The target is a VOC domain-containing protein from Actinomycetota, with this sequence: MDSLKDALGLGDPYHIGVAVRDLVEAMPRFQELLGLGPWGRIDAEVPAVFRGAETVSGVRSAFARLGSMYVELVEPTVGDFPAKTFLDERGEGIYHLGYWVDDIQAAISAAADRGLSVDWAFPAGKPQVVYLDARATWGFHVEFVSPKMRPGIEAAIEQAERG

The binder is a nanobody (VHH) of 120 residues, which starts as: QVQLQESGGGLVQPGGSLRLSCAASGSDEIFEFMGWYRQDPGKGRELVALISLDGITYYAGSVKGRFTISRDNAKNTVYLEMSSLKPEDTAVYYCNAQGWDENYIVYRFWGQGTQVTVSS

Backbone model:
């Protein structure tokens, strides 16, 4: 049986996700300690499926470059979301790795064959963002993101860099 | 251009009721979410209630059981029925509508706000 990475042809992760309690407080702290910034901001409230139930999830997030990757700070604000679960159980910390995935449904199926289930997905029906529950193996989630979203995420970061 | 117009704010005594309305114009789009936020002077906006296109609702803990959100998709309008109002509910209330494009980039529109004052 091929690894999940081999089955899907995954590259390297494109971001590390960090759960934080207060984004405004966290951004200067990470900048001071790790030199991260400037920050591209993305905030959203979206309909989602969490552990099989329809819900509303809200987050405030901030992206900064880290070499060839990004760091994403995530403050959960509304409803159920993996960062909220992580904060409640473990406090602040790295709660996911994010990957660009061309075929999300194939990725979900390959993950299921390996005993990994979807914890959170947006939108329902044809998800374009999926959090796999890999906590039993790694202690955190694996996120699959559609490349359709890449230009919007990169534009937010580029705008922050221009000032 | 999408425009959101709130109405129904005003002055009310504690324990009273108000009904806020917000109509969207300038687009035939039925938004994925509509909702209400509120803001005290000098503070950030606080989510009050959201309702999805399919009628799934969320309420802030401070208003749950006292406020009811609803929407009329044919009129592209969202409502907030506020009852048992408290002085702490005094704020500018902002209508919000949001959706996403074909690339799943979220976009949001805001109204101009309507003042709710609960006089003690």

The site spans target strands that carry the acidic D43, E45 and E54 and the nonpolar V46, P47, V56, V78 and F122, along with helical K148, M149 and G152. The nanobody meets it with all three CDR loops and a little framework. Numbering runs sequentially along each chain and follows no antibody scheme.

All structures and binding effects here are computed predictions, not measurements. Each mutant is made from the baseline, the best design so far, and compared with it.

## Mutant 1: position 33

The substitution is F to W at position 33, in CDR1, where the phenylalanine rests against target V46, P47 and V56. The change is predicted to destabilize the complex, so F33 stays. The mutant cannot be placed reliably on the target, which leaves its contacts unknown. The larger ring may not fit.

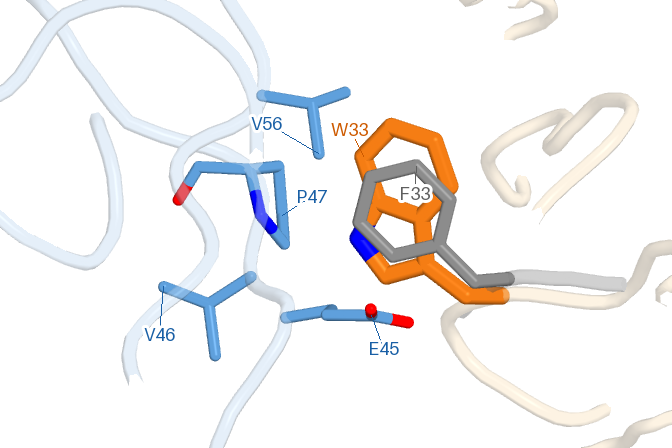
F to W at position 33, with the old side chain in gray, the new one in orange, and target E45, V46, P47 and V56 in blue. Each close-up shows one of several predicted models, with close polar atoms joined by dashes; the text counts only contacts that most of the models share.

## Mutant 2: positions 56 and 100

This mutant combines I to N at position 56 with W to N at position 100. In CDR2, I56 lies against target E54; in CDR3, W100 covers target P47 and F122.

Predicted affinity falls sharply, and the baseline stands. No trustworthy bound structure emerges. Taking an aromatic ring off a nonpolar patch is a plausible cause, but the two substitutions cannot be separated.

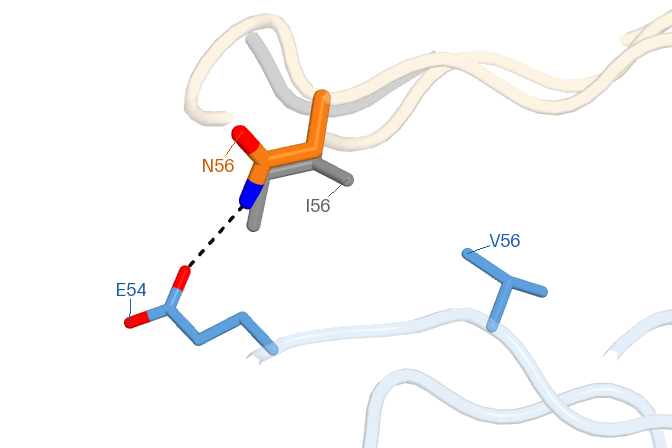
I to N at position 56, beside target E54 and V56.

## Mutant 3: position 105

Next is I to N at position 105, a CDR3 residue that sits against target G152. The mutant comes out ahead in the prediction and becomes the baseline. N105 only grazes that glycine, so the contacts do not explain the gain.

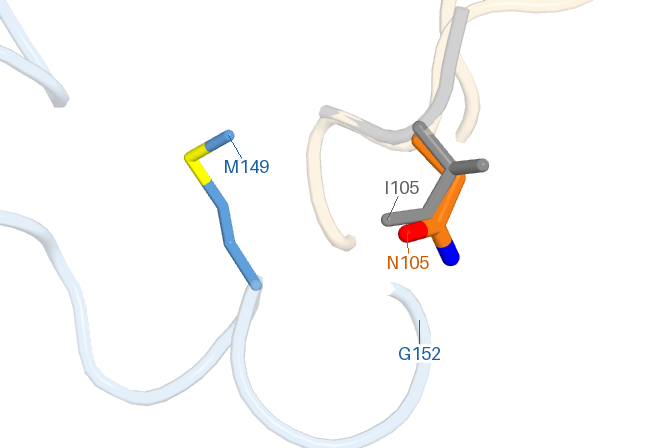
I to N at position 105, near target M149 and G152.

## Mutant 4: positions 52 and 100

Here S to T at position 52 accompanies W to F at position 100. S52, in CDR2, has no lasting contact with the target, while W100 lies on target P47 and F122.

The modelled interaction gets stronger, and both substitutions are carried forward. F100 keeps the tryptophan's partners and adds target V46, and T52 brushes target P47 and V56. Elsewhere, binder E32 now meets target P47, and binder R108 hydrogen-bonds to the backbone of target D43. A smaller ring may let the loops settle closer, though either substitution could be responsible.

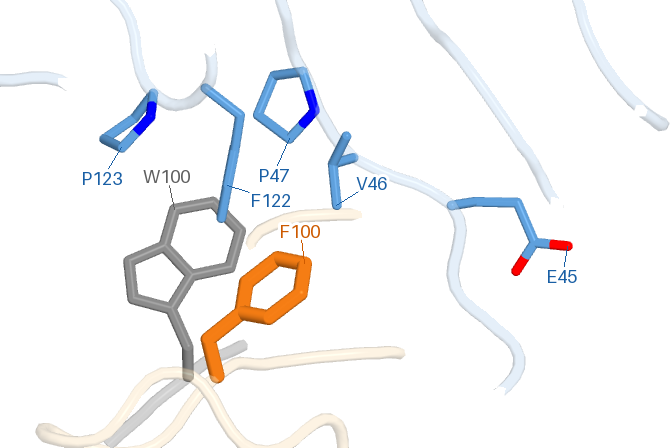
W to F at position 100, among target E45, V46, P47, F122 and P123.

## Mutant 5: positions 58, 100 and 108

The substitutions are Y to K at position 58, F to Y at position 100, and R to D at position 108. Y58, in CDR2, covers target V56, V78 and G79, and F100 touches target V46, P47 and F122. R108, in CDR3, forms a salt bridge with target E45 besides its bond to target D43.

Together they are predicted to be very harmful, and none is kept. The binding geometry is too uncertain to read. An aspartate facing target E45 would probably turn attraction into repulsion, and lysine is a poor stand-in for a ring on a nonpolar surface.

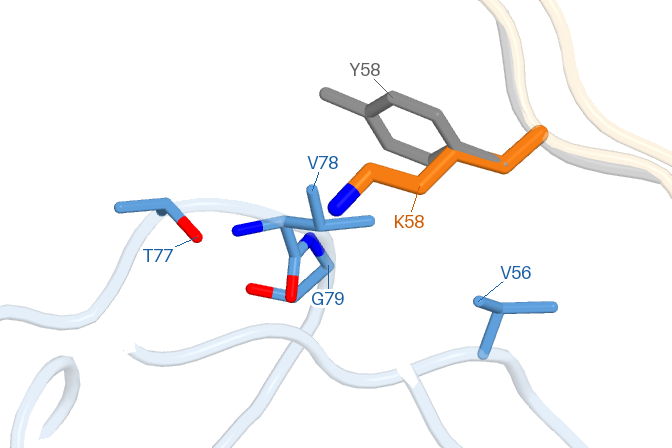
Y to K at position 58, with the mutant laid onto the earlier design's pose beside target V56, T77, V78 and G79.

## Mutant 6: positions 52 and 108

T to Y at position 52 is paired with R to H at position 108. T52 lightly touches target P47 and V56, and R108 engages target D43 and E45.

This mutant comes out far behind in the prediction and is dropped, with no dependable model of the complex. Histidine is shorter than arginine and mostly neutral, so the salt bridge is probably lost. The tyrosine may also crowd the interface.

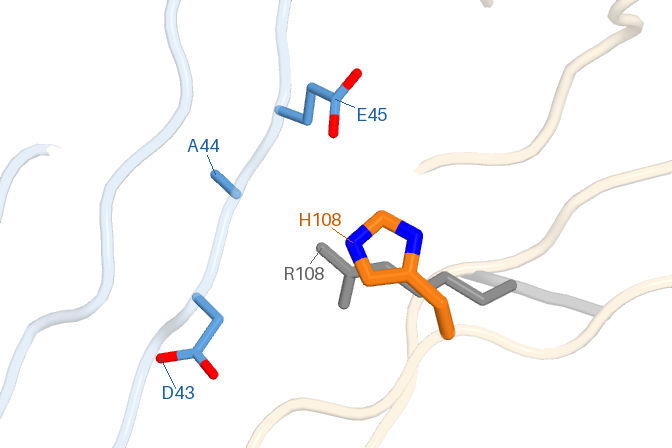
R to H at position 108, facing target D43, A44 and E45.

## Mutant 7: position 56

The single substitution is I to T at position 56, where the isoleucine currently leans on target T55. Predicted affinity falls, and I56 remains. The threonine makes only glancing contact with target V56. In this setting, the shorter side chain seems to give up packing without gaining anything in return.

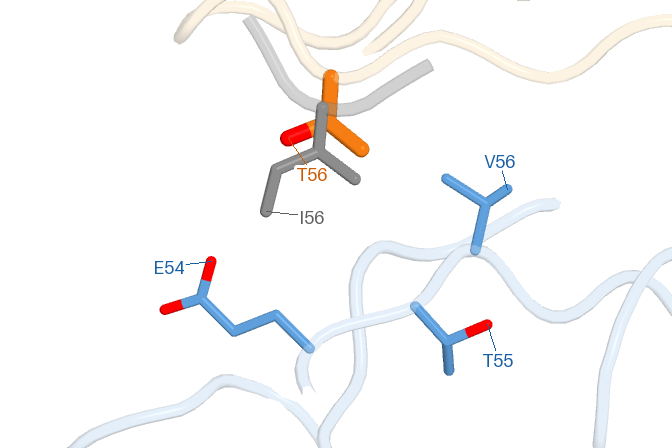
I to T at position 56, alongside target E54, T55 and V56.

## Mutant 8: position 33

Now consider F to L at position 33, whose ring contacts target E45, V46, P47 and V56. The substitution is predicted to stabilize the complex and joins the baseline.

Leucine reaches the same target residues, although binder E32 loses its packing against target P47. Taken with the tryptophan result, this suggests a tight space that suits a compact nonpolar side chain better than a ring.

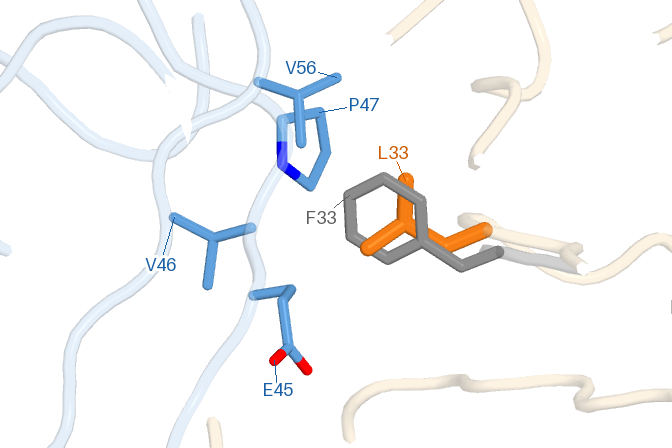
F to L at position 33, against target E45, V46, P47 and V56.

## Mutant 9: position 30

I to T at position 30 alters a CDR1 residue that makes no consistent contact with the target. The change is predicted to be harmless but brings no gain, so I30 stays. Threonine finds no stable partner either, which probably explains the indifference.

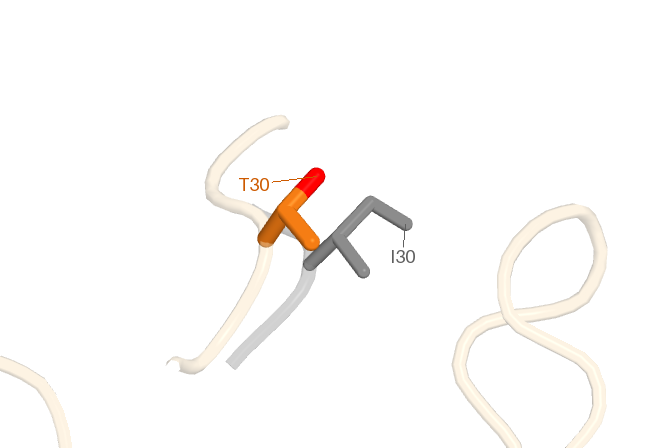
I to T at position 30, with no target residue close enough to be drawn.

## Mutant 10: positions 54 and 98

This mutant carries D to S at position 54 and Q to I at position 98. Binder D54, in CDR2, sits near the like charge of target E54. Q98, in CDR3, hydrogen-bonds to target E45.

Predicted affinity rises, and the pair enters the baseline. S54 now hydrogen-bonds to target E54. I98 hardly reaches target E45, and binder R108 loses its bond to the backbone of target D43. Replacing a repulsion with a hydrogen bond plausibly outweighs those losses, although the serine is not tested alone.

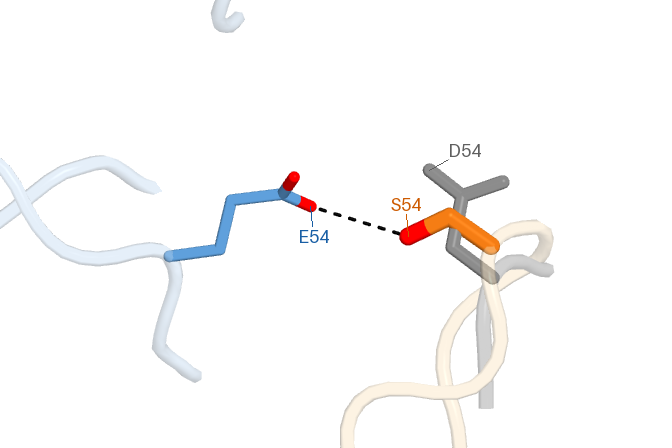
D to S at position 54, opposite target E54.

## Mutant 11: positions 52 and 100

The substitutions are T to V at position 52 and F to Y at position 100. Both old residues touch target P47, and F100 also reaches target V46 and F122.

The modelled interaction gets weaker, leaving the baseline unchanged. V52 still meets target P47, but Y100 loses target V46, and binder L33 loses target V56. The added hydroxyl may shift the ring on its nonpolar patch, though the valine could share the blame.

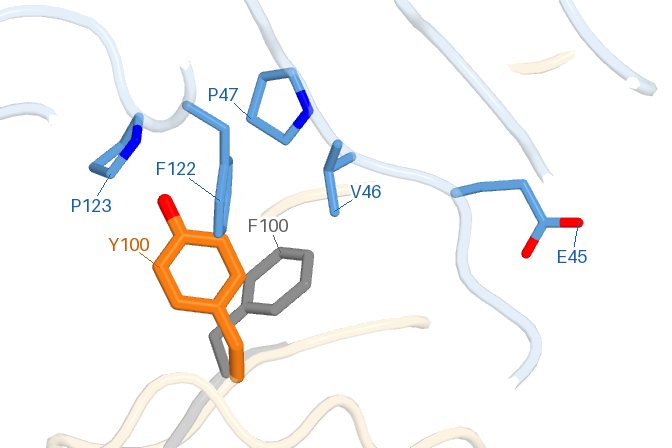
F to Y at position 100, with target E45, V46, P47, F122 and P123.

## Mutant 12: positions 56, 102 and 104

Here I to Y at position 56 comes with two CDR3 substitutions, E to R at position 102 and Y to F at position 104. I56 lies along target E54 and T55, and E102 skims target K148. Y104 nestles against target F122, P123, Q128 and M149.

The mutant comes out about level in the prediction and is not adopted. Y56 adds contact with target V56, R102 stays at the fringe, and F104 keeps the tyrosine's partners. Unless opposing effects cancel, neither the hydroxyl at 104 nor the charge at 102 appears to matter much.

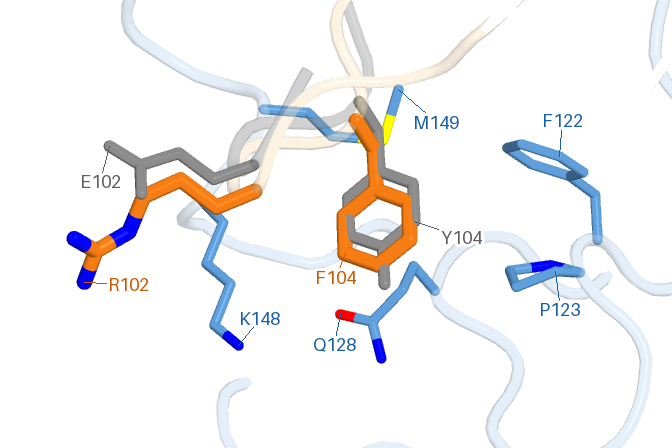
Y to F at position 104 and E to R at position 102, with target F122, P123, Q128, K148 and M149.

## Mutant 13: position 56

I to T at position 56 returns, on a baseline whose isoleucine touches target E54 and T55. Predicted affinity is essentially unchanged, and I56 is retained.

Threonine keeps both contacts and hydrogen-bonds to target E54. These interactions, absent in mutant 7, may make up for its smaller size. The same substitution can behave differently once its neighbors change.

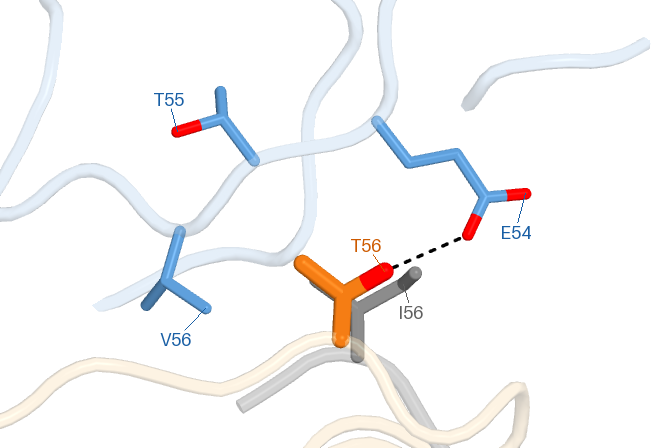
I to T at position 56, next to target E54, T55 and V56.

## Mutant 14: positions 32, 57 and 106

Each CDR receives one substitution: E to D at position 32, T to P at position 57, and V to Q at position 106. E32 has faint contact with target P47, T57 has no regular partner, and V106 just reaches target D43 and A44.

The combination is predicted to be helpful and becomes the baseline. Q106 lies against target A44 and hydrogen-bonds to the backbone of target E45, while D32 settles onto target P47. P57 makes no lasting contact, and binder I56 loses target T55. Glutamine's length and amide group suit an exposed strand backbone, making that bond an attractive explanation, but the gain belongs to all three substitutions together.

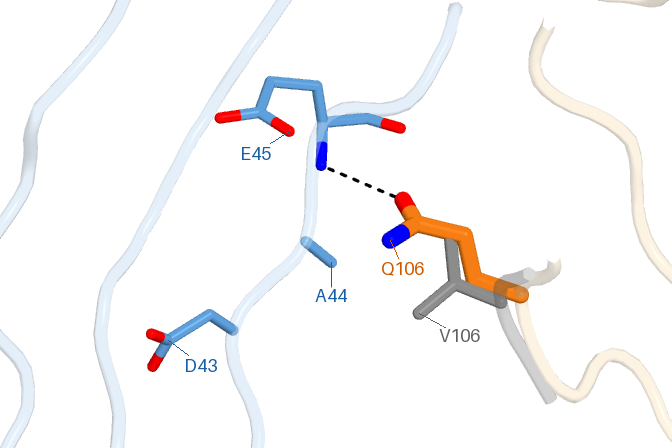
V to Q at position 106, beside target D43, A44 and E45.

## Mutant 15: position 100

F to E at position 100 replaces the ring that spans target V46, P47 and F122. This is predicted to destabilize the complex, so F100 stays.

Of those partners, glutamate retains only F122, and binder L50 also loses target V56. Because the substitution comes alone, it gives the cleanest evidence that this patch prefers a nonpolar ring to a carboxylate, which is costly to bury.

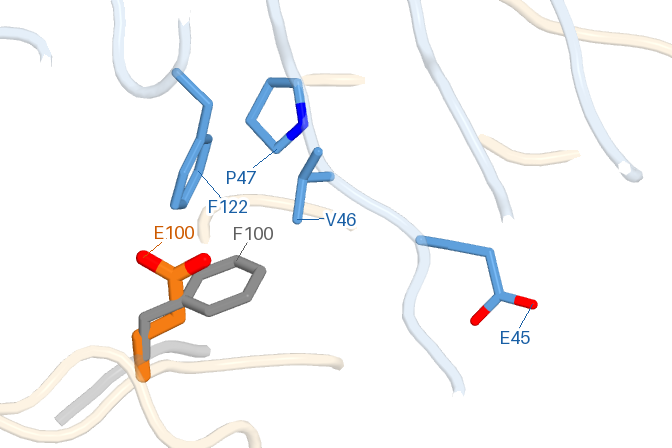
F to E at position 100, near target E45, V46, P47 and F122.

## Mutant 16: positions 33 and 103

L to Y at position 33 is combined with N to G at position 103. L33 fits against target E45, V46, P47 and V56, while N103, in CDR3, brushes target K148 and M149.

The modelled interaction gets much weaker, and both are discarded. Y33 hydrogen-bonds to the backbone of target E45 and keeps target V46 and P47, but not V56. Binder Y37 gains packing on target E45 as binder L50 loses it, and binder Q106 slips off target A44. G103 keeps the same faint contacts. A bulky ring at 33 may again disturb the fit, and glycine may also loosen CDR3.

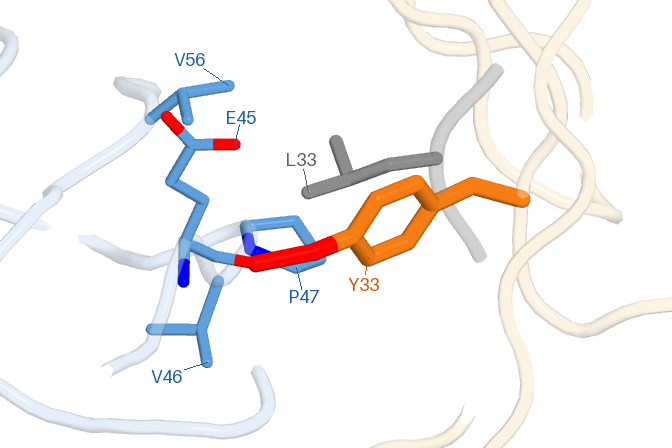
L to Y at position 33, among target E45, V46, P47 and V56.

## Mutant 17: position 56

I to T at position 56 is now made where the isoleucine contacts only target E54. It is predicted to be harmless, with no advantage, and the baseline holds. Binder T56 and T52 both touch and hydrogen-bond to that glutamate. Such bonds may be worth little because they replace bonds to water.

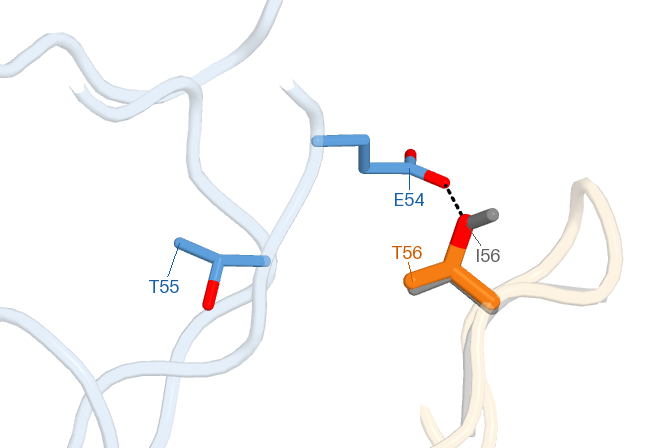
I to T at position 56, with target E54 and T55.

## Mutant 18: positions 100, 103 and 104

Three substitutions fall in CDR3: F to T at position 100, N to Y at position 103, and Y to D at position 104. F100 covers target V46, P47 and F122, N103 grazes target K148 and M149, and Y104 rests on target F122, P123, Q128 and M149.

Predicted affinity falls steeply, and the mutant is set aside. T100 has no persistent contact, and Y103 remains peripheral. D104 touches target Q128 and forms a salt bridge with target K148, while binder L50 loses target V56. The new charge pair apparently cannot repay the loss of both rings around target F122.

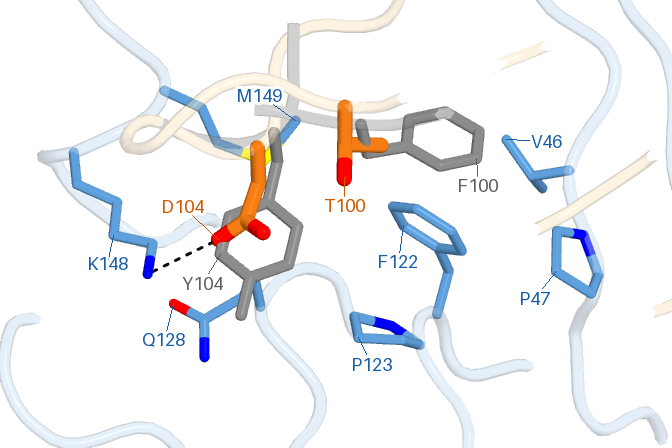
Y to D at position 104 and F to T at position 100, with target V46, P47, F122, P123, Q128, K148 and M149.

## The resulting design

The best design overall is mutant 14: QVQLQESGGGLVQPGGSLRLSCAASGSDEIFDLMGWYRQDPGKGRELVALITLSGIPYYAGSVKGRFTISRDNAKNTVYLEMSSLKPEDTAVYYCNAIGFDENYNQYRFWGQGTQVTVSS

It differs from the start by carrying D32, L33, T52, S54, P57, I98, F100, N105 and Q106. It comes out far ahead of the starting nanobody in the prediction, and its interface is modelled with confidence.

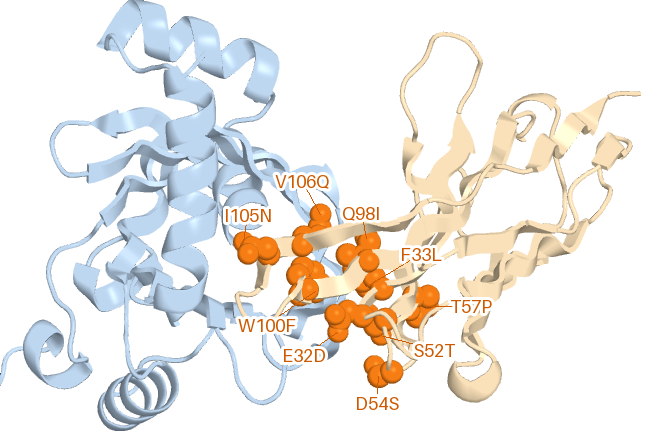
The whole final complex, with the target in pale blue, the binder in pale orange, and side chains that differ from the start as orange spheres.

## What this target wants

The predictions favor a closely fitted nonpolar center. That means a compact leucine at binder position 33 against target V46, P47 and V56, phenylalanine at 100 reaching from target V46 and P47 to F122, and an aromatic ring at 104 on target F122, P123 and M149. Binder L47, L50 and Y58 extend the packing over target V56 and V78.

Along the target's acidic strands, the favored designs have arginine at 108 to pair with target E45, glutamine at 106 to bond to its backbone, and a neutral serine at 54 facing target E54. The support for these three, and for the rings at 58 and 104, comes from combined substitutions. Binder position 30 tolerates threonine, as does 56 in some settings.

The predictions argue against bulky rings at binder position 33, small polar or acidic residues in place of the rings at 100 and 104, and negative charge facing target E45 or E54.